Nanobody substitutions against a Vibrionaceae PRD domain

The target is a PRD domain-containing protein from Vibrionaceae, of which the sequence here may be a single domain. The site is a mostly helical surface with two short stretches of loop, and it mixes acidic and hydrophobic residues.

Target sequence: MISQVAHDGTVKAVDLLVSEWQLDTSTEQLQMAMTHLARATDRILSDQPITQGLDEDILAEIISDDDFPVIQATNRQILGGFGIEQAPDAENTFFLSNLFSLYCAK

Starting nanobody: QVQLQESGGGLVQAGGSLRLSCAASAAFANIAAFGWYRQAPGKERAAAAAAAPSGSGYAADSVKGRFTISRDNAKNTVYLQMNSLKPEDTAVYYCAAVDSRRNFQLYWGQGTQVTVSS

This is the structural model for those sequences.
Amino acid sequence: MISQVAHDGTVKAVDLLVSEWQLDTSTEQLQMAMTHLARATDRILSDQPITQGLDEDILAEIISDDDFPVIQATNRQILGGFGIEQAPDAENTFFLSNLFSLYCAK
Amino acid sequence: QVQLQESGGGLVQAGGSLRLSCAASAAFANIAAFGWYRQAPGKERAAAAAAAPSGSGYAADSVKGRFTISRDNAKNTVYLQMNSLKPEDTAVYYCAAVDSRRNFQLYWGQGTQVTVSS
Repeated sequence: MISQVAHDGTVKAVDLLVSEWQLDTSTEQLQMAMTHLARATDRILSDQPITQGLDEDILAEIISDDDFPVIQATNRQILGGFGIEQAPDAENTFFLSNLFSLYCAK
Repeated sequence: QVQLQESGGGLVQAGGSLRLSCAASAAFANIAAFGWYRQAPGKERAAAAAAAPSGSGYAADSVKGRFTISRDNAKNTVYLQMNSLKPEDTAVYYCAAVDSRRNFQLYWGQGTQVTVSS
């Protein structure tokens, strides 16, 4: 069960990813990533974020990828759709990881 | 808002070495990573190396074994040691910082030119 804000922001995120990355809305990968996004943003909005983020070395590998600037910019735009100006670090690392995986599969 | 200033670029012969420095304008204990990107003539900007807060370094395959990144957290400075330079390494090198408190936003320096002659 997710809030209306999480639902509406997730619809915006799907629309953005389909239009910008030409992702297929029927794939399990996109559906699971968007389910995670909706649940994670509800945690953030209810002040119950996770505290343990992605492994530091895996995160460094993602950050050092040629595509990281695009992925970071897209994450910021998606968070804006939820009205989230700043997400907690741990939640952000999983957002970035999911977007990286989607970008590679597009 | 992070401001970055690169230094140490220049002209060097193939096989030579250069050390790039990048100083951040303010103490940012929450910088999740420093990195170096490079842009060769006619090419898109590409990642070269990154360092995690722990000091663990990561280098792109094309420069692995030749480039070493390090960071001095007390000085908010990151270094790129470039050894065994090749003409293919000729590029503008940009320092980048990833600020976790700004949704992992990348901040870029102005760039420093590295030219490797044969």

Residues are numbered sequentially along each chain, not by an antibody scheme. All structures and binding outcomes here are computed, and none has been checked by experiment. Each candidate carries substitutions in the binder and is compared with the reference, the best design so far, which changes only when a candidate improves on it.

1. The substitution p.Gln105Ala shortens a CDR3 glutamine that rests against target Gln72 and hydrogen-bonds to target Arg76. The candidate's affinity is estimated to be far lower than that of the reference. No reliable bound arrangement emerges, plausibly because alanine has neither the reach nor the amide for these contacts.

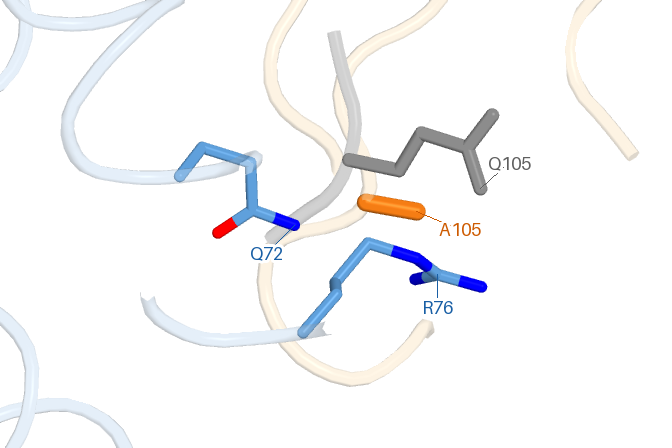
The p.Gln105Ala site, with the old side chain in gray, the new one in orange, and target Gln72 and Arg76 in blue. The close-ups each come from a single predicted structure, whose polar contacts are dashed; a bond that most other predictions lack is treated as absent in the text.

2. In CDR2, p.Tyr58Arg replaces a ring lying against target Glu61 and Ser64. When it is introduced, predicted binding holds about steady. The arginine hydrogen-bonds to target Ser64, which may offset the lost packing. The reference keeps its tyrosine.

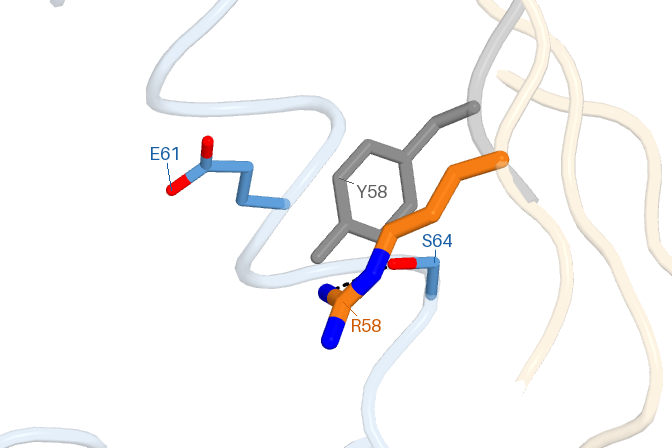
The p.Tyr58Arg site beside target Glu61 and Ser64.

3. With p.Leu106Gly, CDR3 loses a side chain that touches target Phe68 and Pro69. Make this change and you get a steep decline in predicted binding. The binder's placement becomes uncertain; glycine probably leaves the hydrophobic pair uncovered and loosens the loop.

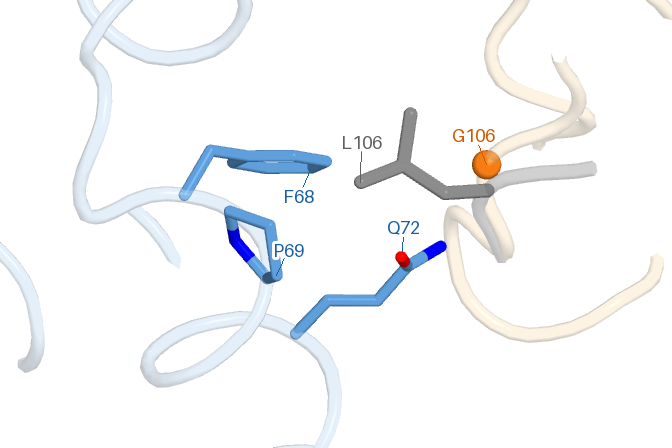
The p.Leu106Gly site with target Phe68, Pro69 and Gln72.

4. The pair p.Ser54Gly/p.Gln105Ala alters a CDR2 serine whose backbone hydrogen-bonds to target Glu56, along with the glutamine that meets target Gln72 and Arg76. Estimated affinity falls far below that of the reference. There is no dependable model of the complex, and the glutamine's loss could be enough to explain this, as in candidate 1.

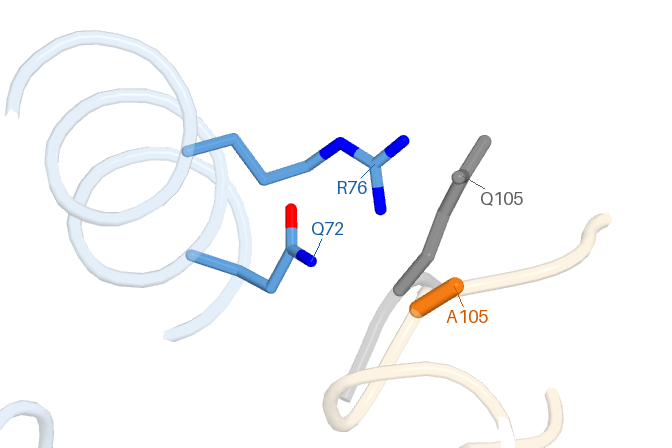
The p.Gln105Ala site facing target Gln72 and Arg76.

5. Next, p.Leu106Trp puts a large aromatic group in place of the leucine on target Phe68 and Pro69. When it enters the reference, modelled binding declines sharply, and the new contacts cannot be assigned. Since glycine also fares badly, the position seems to need a side chain of moderate size.

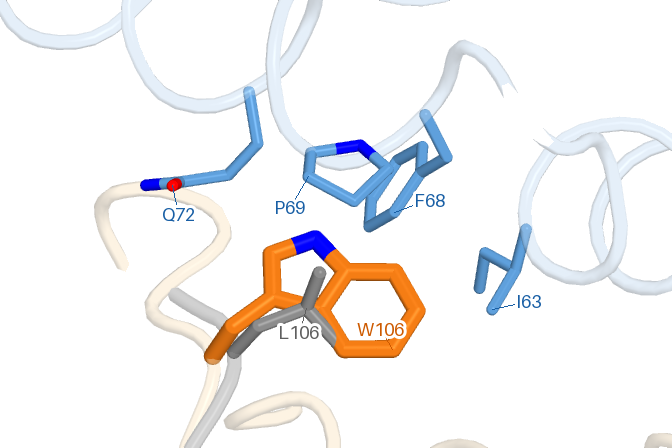
The p.Leu106Trp variant laid onto the reference pose, with target Ile63, Phe68, Pro69 and Gln72.

6. In p.Phe104Gly/p.Gln105Ala, the glutamine beside target Gln72 and Arg76 goes together with a CDR3 ring that contacts target Leu59, Asp89, Asn92, Thr93 and Leu96. What you get is a large predicted loss of binding, with no convincing docking. Removing the ring probably leaves a cavity, but its cost cannot be separated from the glutamine's.

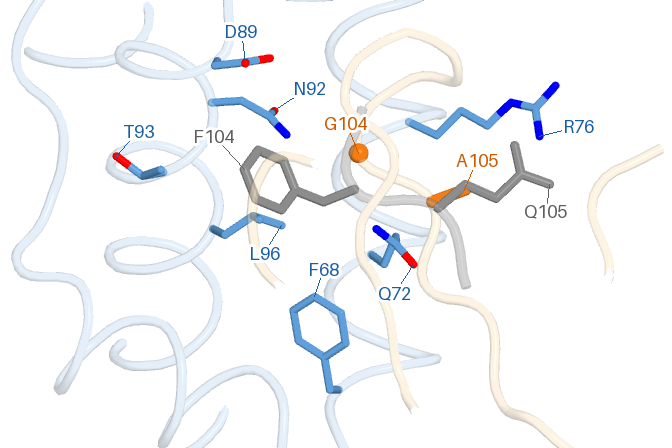
The p.Phe104Gly/p.Gln105Ala sites with target Gln72, Arg76, Asn92, Thr93 and Leu96.

7. The substitution p.Pro53Tyr replaces a CDR2 proline that only grazes target Glu56. This candidate's affinity is estimated to be much lower than the reference's, and its bound position is unresolved. So slight a contact does not explain the loss; proline may shape the loop, or tyrosine may lack room.

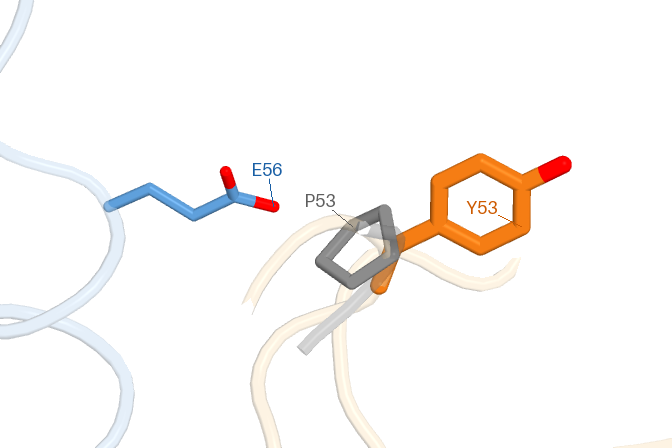
The p.Pro53Tyr variant overlaid on the reference pose near target Glu56.

8. On its own, p.Phe104Val shrinks the residue lying against target Leu59, Asp89, Asn92, Thr93 and Leu96. When it is introduced, predicted binding drops heavily and no trustworthy complex results. Hydrophobic character alone appears insufficient, as valine probably cannot span the surface that the ring covers.

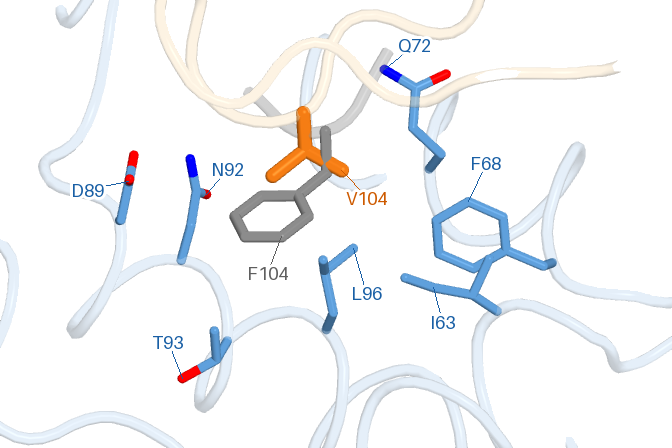
The p.Phe104Val variant laid onto the reference pose, with target Asp89, Asn92, Thr93 and Leu96.

9. In CDR2, p.Ala50Leu enlarges an alanine that sits against target Ser64. Introduce it and the result is much weaker predicted binding. The binder finds no well-defined position, which suggests that the surfaces approach too closely here to admit leucine.

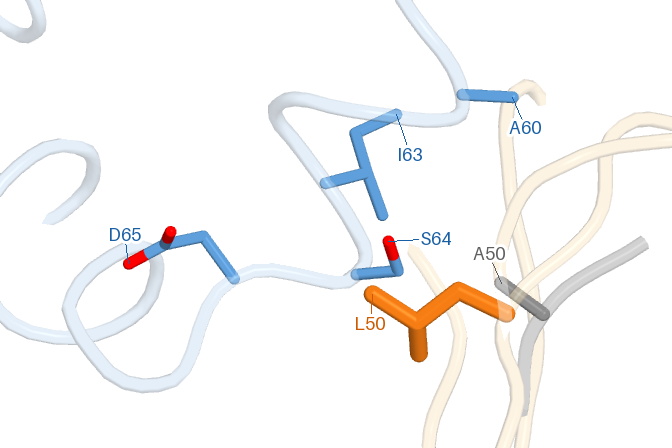
The p.Ala50Leu variant overlaid on the reference pose, with target Ala60, Ile63, Ser64 and Asp65.

10. The pair p.Ser56Ala/p.Gln105Ala changes a CDR2 serine in marginal contact with target Asp57, plus the glutamine at target Gln72 and Arg76. Affinity is estimated to be lower than that of the reference, and the bound geometry is uncertain. The glutamine's loss is the likely cause, though the contacts do not explain why the decline is milder than in candidate 1.

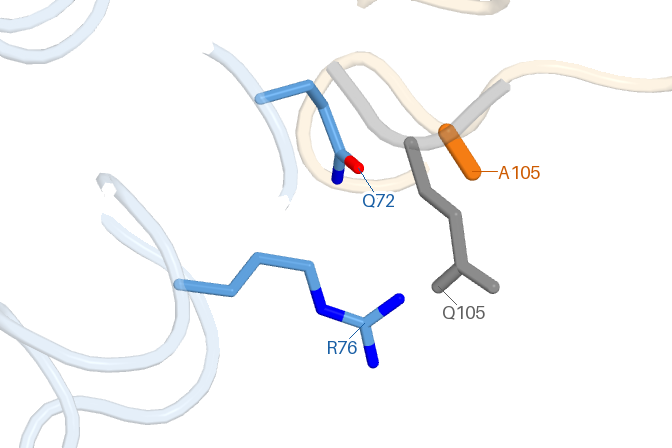
The p.Gln105Ala site next to target Gln72 and Arg76.

11. With p.Tyr58Trp/p.Leu106Thr, the ring on target Glu61 and Ser64 grows, while the leucine on target Phe68 and Pro69 becomes smaller and more polar. When both are introduced, computed binding declines greatly, leaving no interface to interpret. Threonine may cover the hydrophobic pair poorly, although tryptophan could also contribute.

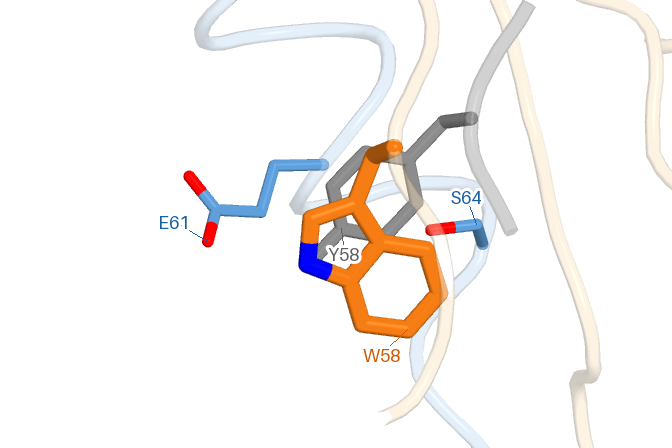
The p.Tyr58Trp site with target Glu61 and Ser64.

12. In CDR3, p.Val98Tyr replaces a valine nestled against target Ile63 and Phe68. Make this substitution and you get a severe decline in predicted binding. The tyrosine cannot be placed with confidence; its rigid, hydroxyl-bearing ring is probably too bulky for this nonpolar spot.

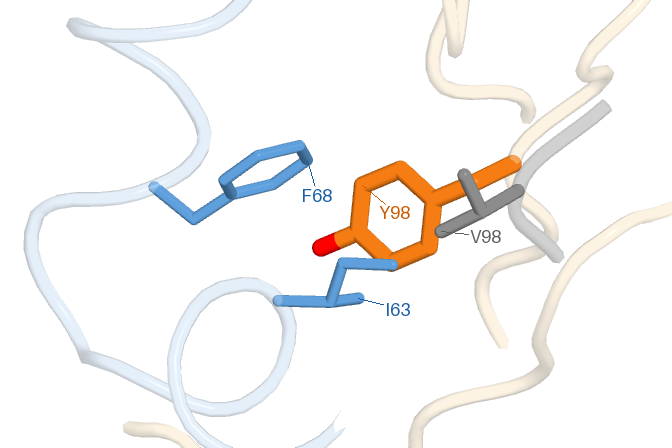
The p.Val98Tyr site with target Ile63 and Phe68.

13. The pair p.Ser54Gly/p.Phe104Gly removes the side chains of the serine whose backbone bonds to target Glu56 and of the phenylalanine spanning target Leu59, Leu96 and their neighbours. Estimated affinity is far below the reference's, with no settled binding mode. Given candidate 8, the missing ring is probably explanation enough.

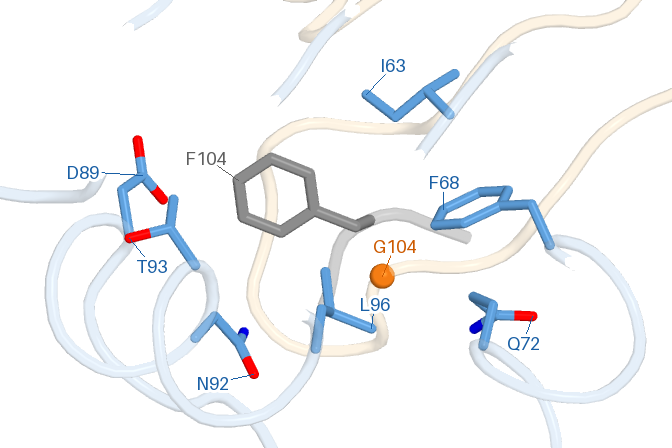
The p.Phe104Gly site laid onto the reference pose, with target Asp89, Asn92, Thr93 and Leu96.

14. In p.Phe104Leu/p.Leu106Lys, leucine replaces that same ring, and lysine replaces the leucine on target Phe68 and Pro69. When the two are introduced, predicted binding falls steeply and the complex is poorly defined. Reduced packing at binder position 104 and a charge against a nonpolar patch are both plausible causes.

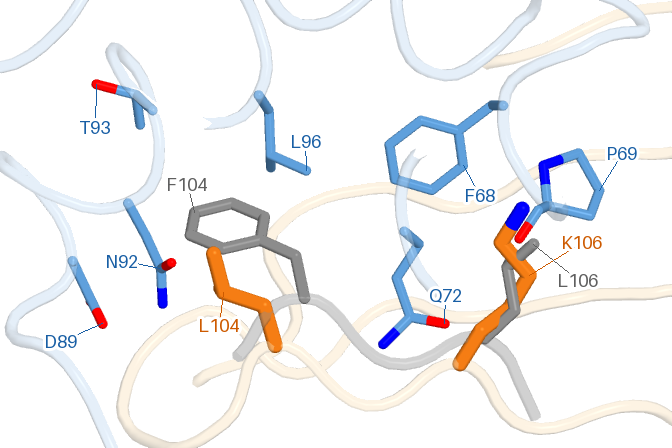
The p.Phe104Leu/p.Leu106Lys variant overlaid on the reference pose, with target Phe68, Pro69, Asn92 and Leu96.

15. The pair p.Ser54Gly/p.Arg101Glu changes two residues that hydrogen-bond through their backbones, to target Glu56 and Gln86 respectively. Introduce it and what you get is a large predicted decline, without a credible bound structure. The CDR3 glutamate may be repelled by target Asp89, or glycine may loosen CDR2; neither effect is isolated.

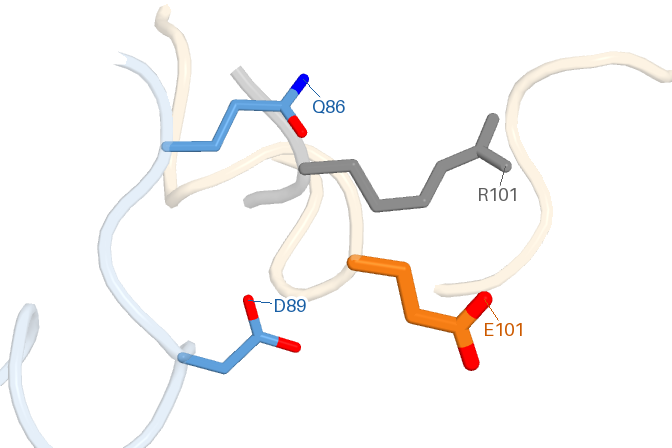
The p.Arg101Glu site with target Gln86 and Asp89.

16. Within CDR3, p.Val98Leu/p.Ser100Arg lengthens the valine on target Ile63 and Phe68 and replaces a serine that scarcely reaches target Gln86 and Asp89. Affinity is estimated to be far higher than that of the reference. Binder Leu98 lies against target Leu59 and Phe68, while Arg100 forms a salt bridge with target Asp89 and a backbone hydrogen bond to Gln86. Binder Arg101 loses its own bond to Gln86, but binder Ala47, Ala50 and Tyr58 gain contacts with target Asp65, Ile63 and Asp57, respectively. Fuller hydrophobic packing and charge pairing may both help, so neither substitution takes sole credit. This candidate becomes the reference.

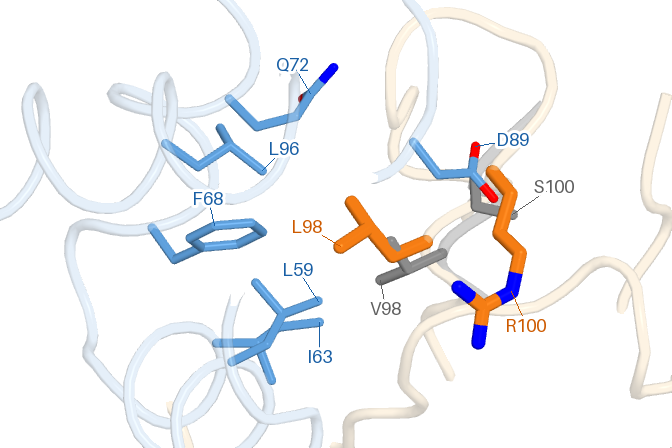
The p.Val98Leu/p.Ser100Arg sites with target Leu59, Ile63, Phe68 and Asp89.

17. The substitution p.Gln105Leu replaces the glutamine, which in the new reference leans on target Arg76. When it is introduced, modelled binding declines sharply and no reliable contacts can be read. Leucine keeps similar bulk yet is strongly disfavored, like alanine, so the polar amide probably matters beside the charged arginine.

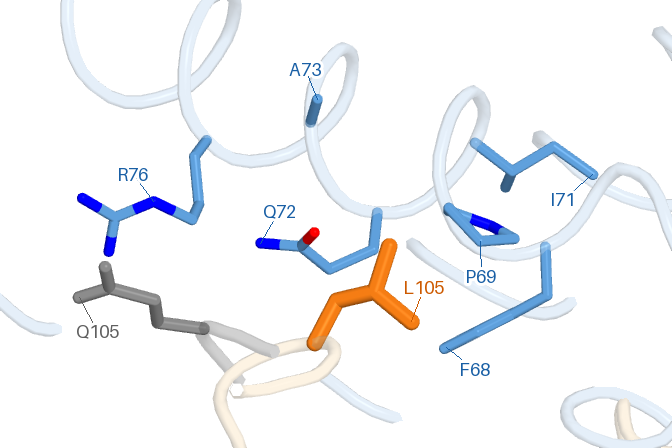
The p.Gln105Leu variant laid onto the reference pose, with target Gln72, Ala73 and Arg76.

18. With p.Arg102Gly, CDR3 loses the side chain of a residue whose backbone hydrogen-bonds to target Arg76 and Gln86. Make this change and you get an improvement in predicted binding. Glycine keeps both bonds, so these contacts do not explain the gain. It may ease the loop's turn or relieve repulsion from target Arg76. The substitution joins the reference.

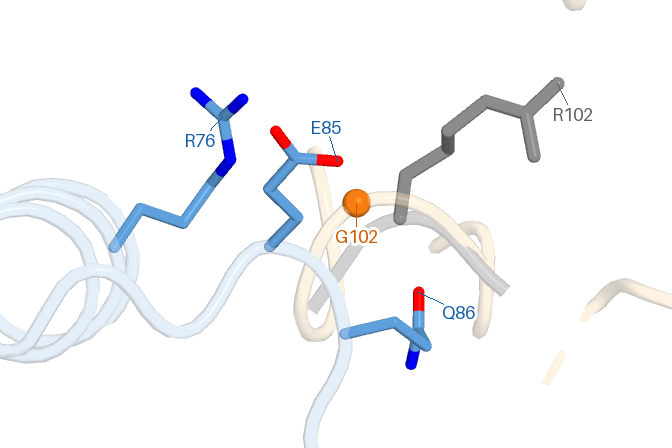
The p.Arg102Gly site with target Arg76, Glu85 and Gln86.

19. The pair p.Ala32Val/p.Leu98Phe enlarges a CDR1 alanine that has no consistent target contact, and the leucine now resting on target Ile63 and Phe68. The candidate's affinity is estimated to be far lower than the reference's, and its docking is uncertain. Crowding by a ring at binder position 98 would agree with candidate 12, though the valine may share the blame. Neither substitution is kept.

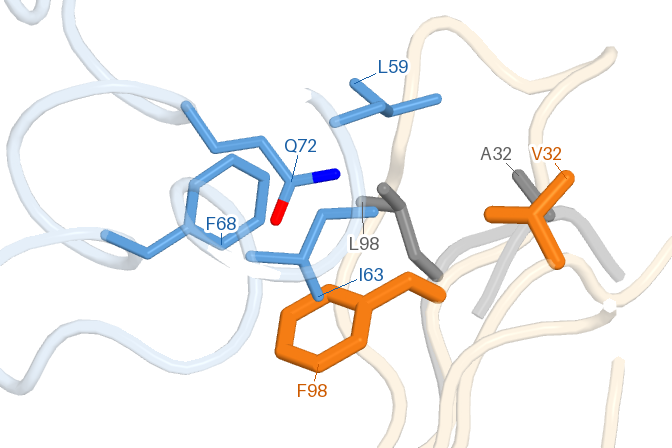
The p.Ala32Val/p.Leu98Phe sites with target Leu59, Ile63, Phe68 and Gln72.

The best design overall is candidate 18, which carries p.Val98Leu/p.Ser100Arg/p.Arg102Gly. It is predicted to bind far better than the starting nanobody, and its interface is modelled with confidence.

Final sequence: QVQLQESGGGLVQAGGSLRLSCAASAAFANIAAFGWYRQAPGKERAAAAAAAPSGSGYAADSVKGRFTISRDNAKNTVYLQMNSLKPEDTAVYYCAALDRRGNFQLYWGQGTQVTVSS

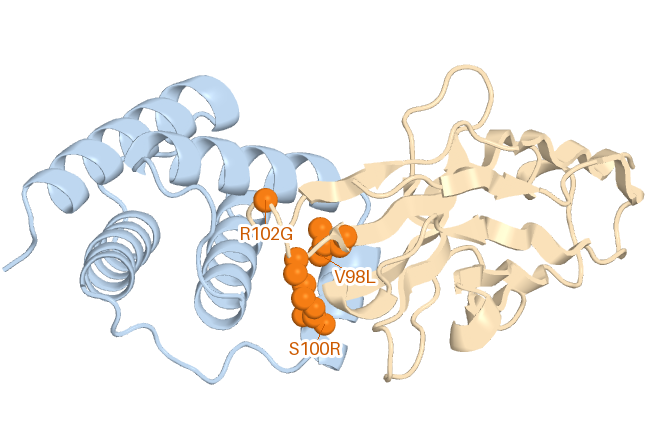
The whole final complex, with the target in pale blue, the binder in pale orange and the side chains that differ from the start as orange spheres.

Against this target, the predictions favor a CDR3 with closely fitted hydrophobic residues. Binder Phe104 supplies a ring against target Asp89, Asn92, Thr93 and Leu96. An aliphatic side chain suits position 98, where leucine meets target Ile63 and Phe68, and another leucine at 106 covers target Pro69. Around these, the favored contacts are polar: binder Gln105 hydrogen-bonds to target Arg76, and Arg100, gained together with Leu98, pairs with target Asp89. Position 102 bonds through its backbone and does better as glycine than as arginine. Binder Asn103 and the framework residues Tyr37 and Trp108 also make contacts, but no substitution tests them.

The predictions disfavor shrinking binder Phe104, making Gln105 nonpolar, moving Leu106 to either extreme of size, and placing an aromatic ring at 98. In CDR2, they tolerate tyrosine or arginine at 58, but favor keeping the compact Ala50 and Pro53 over bulkier replacements.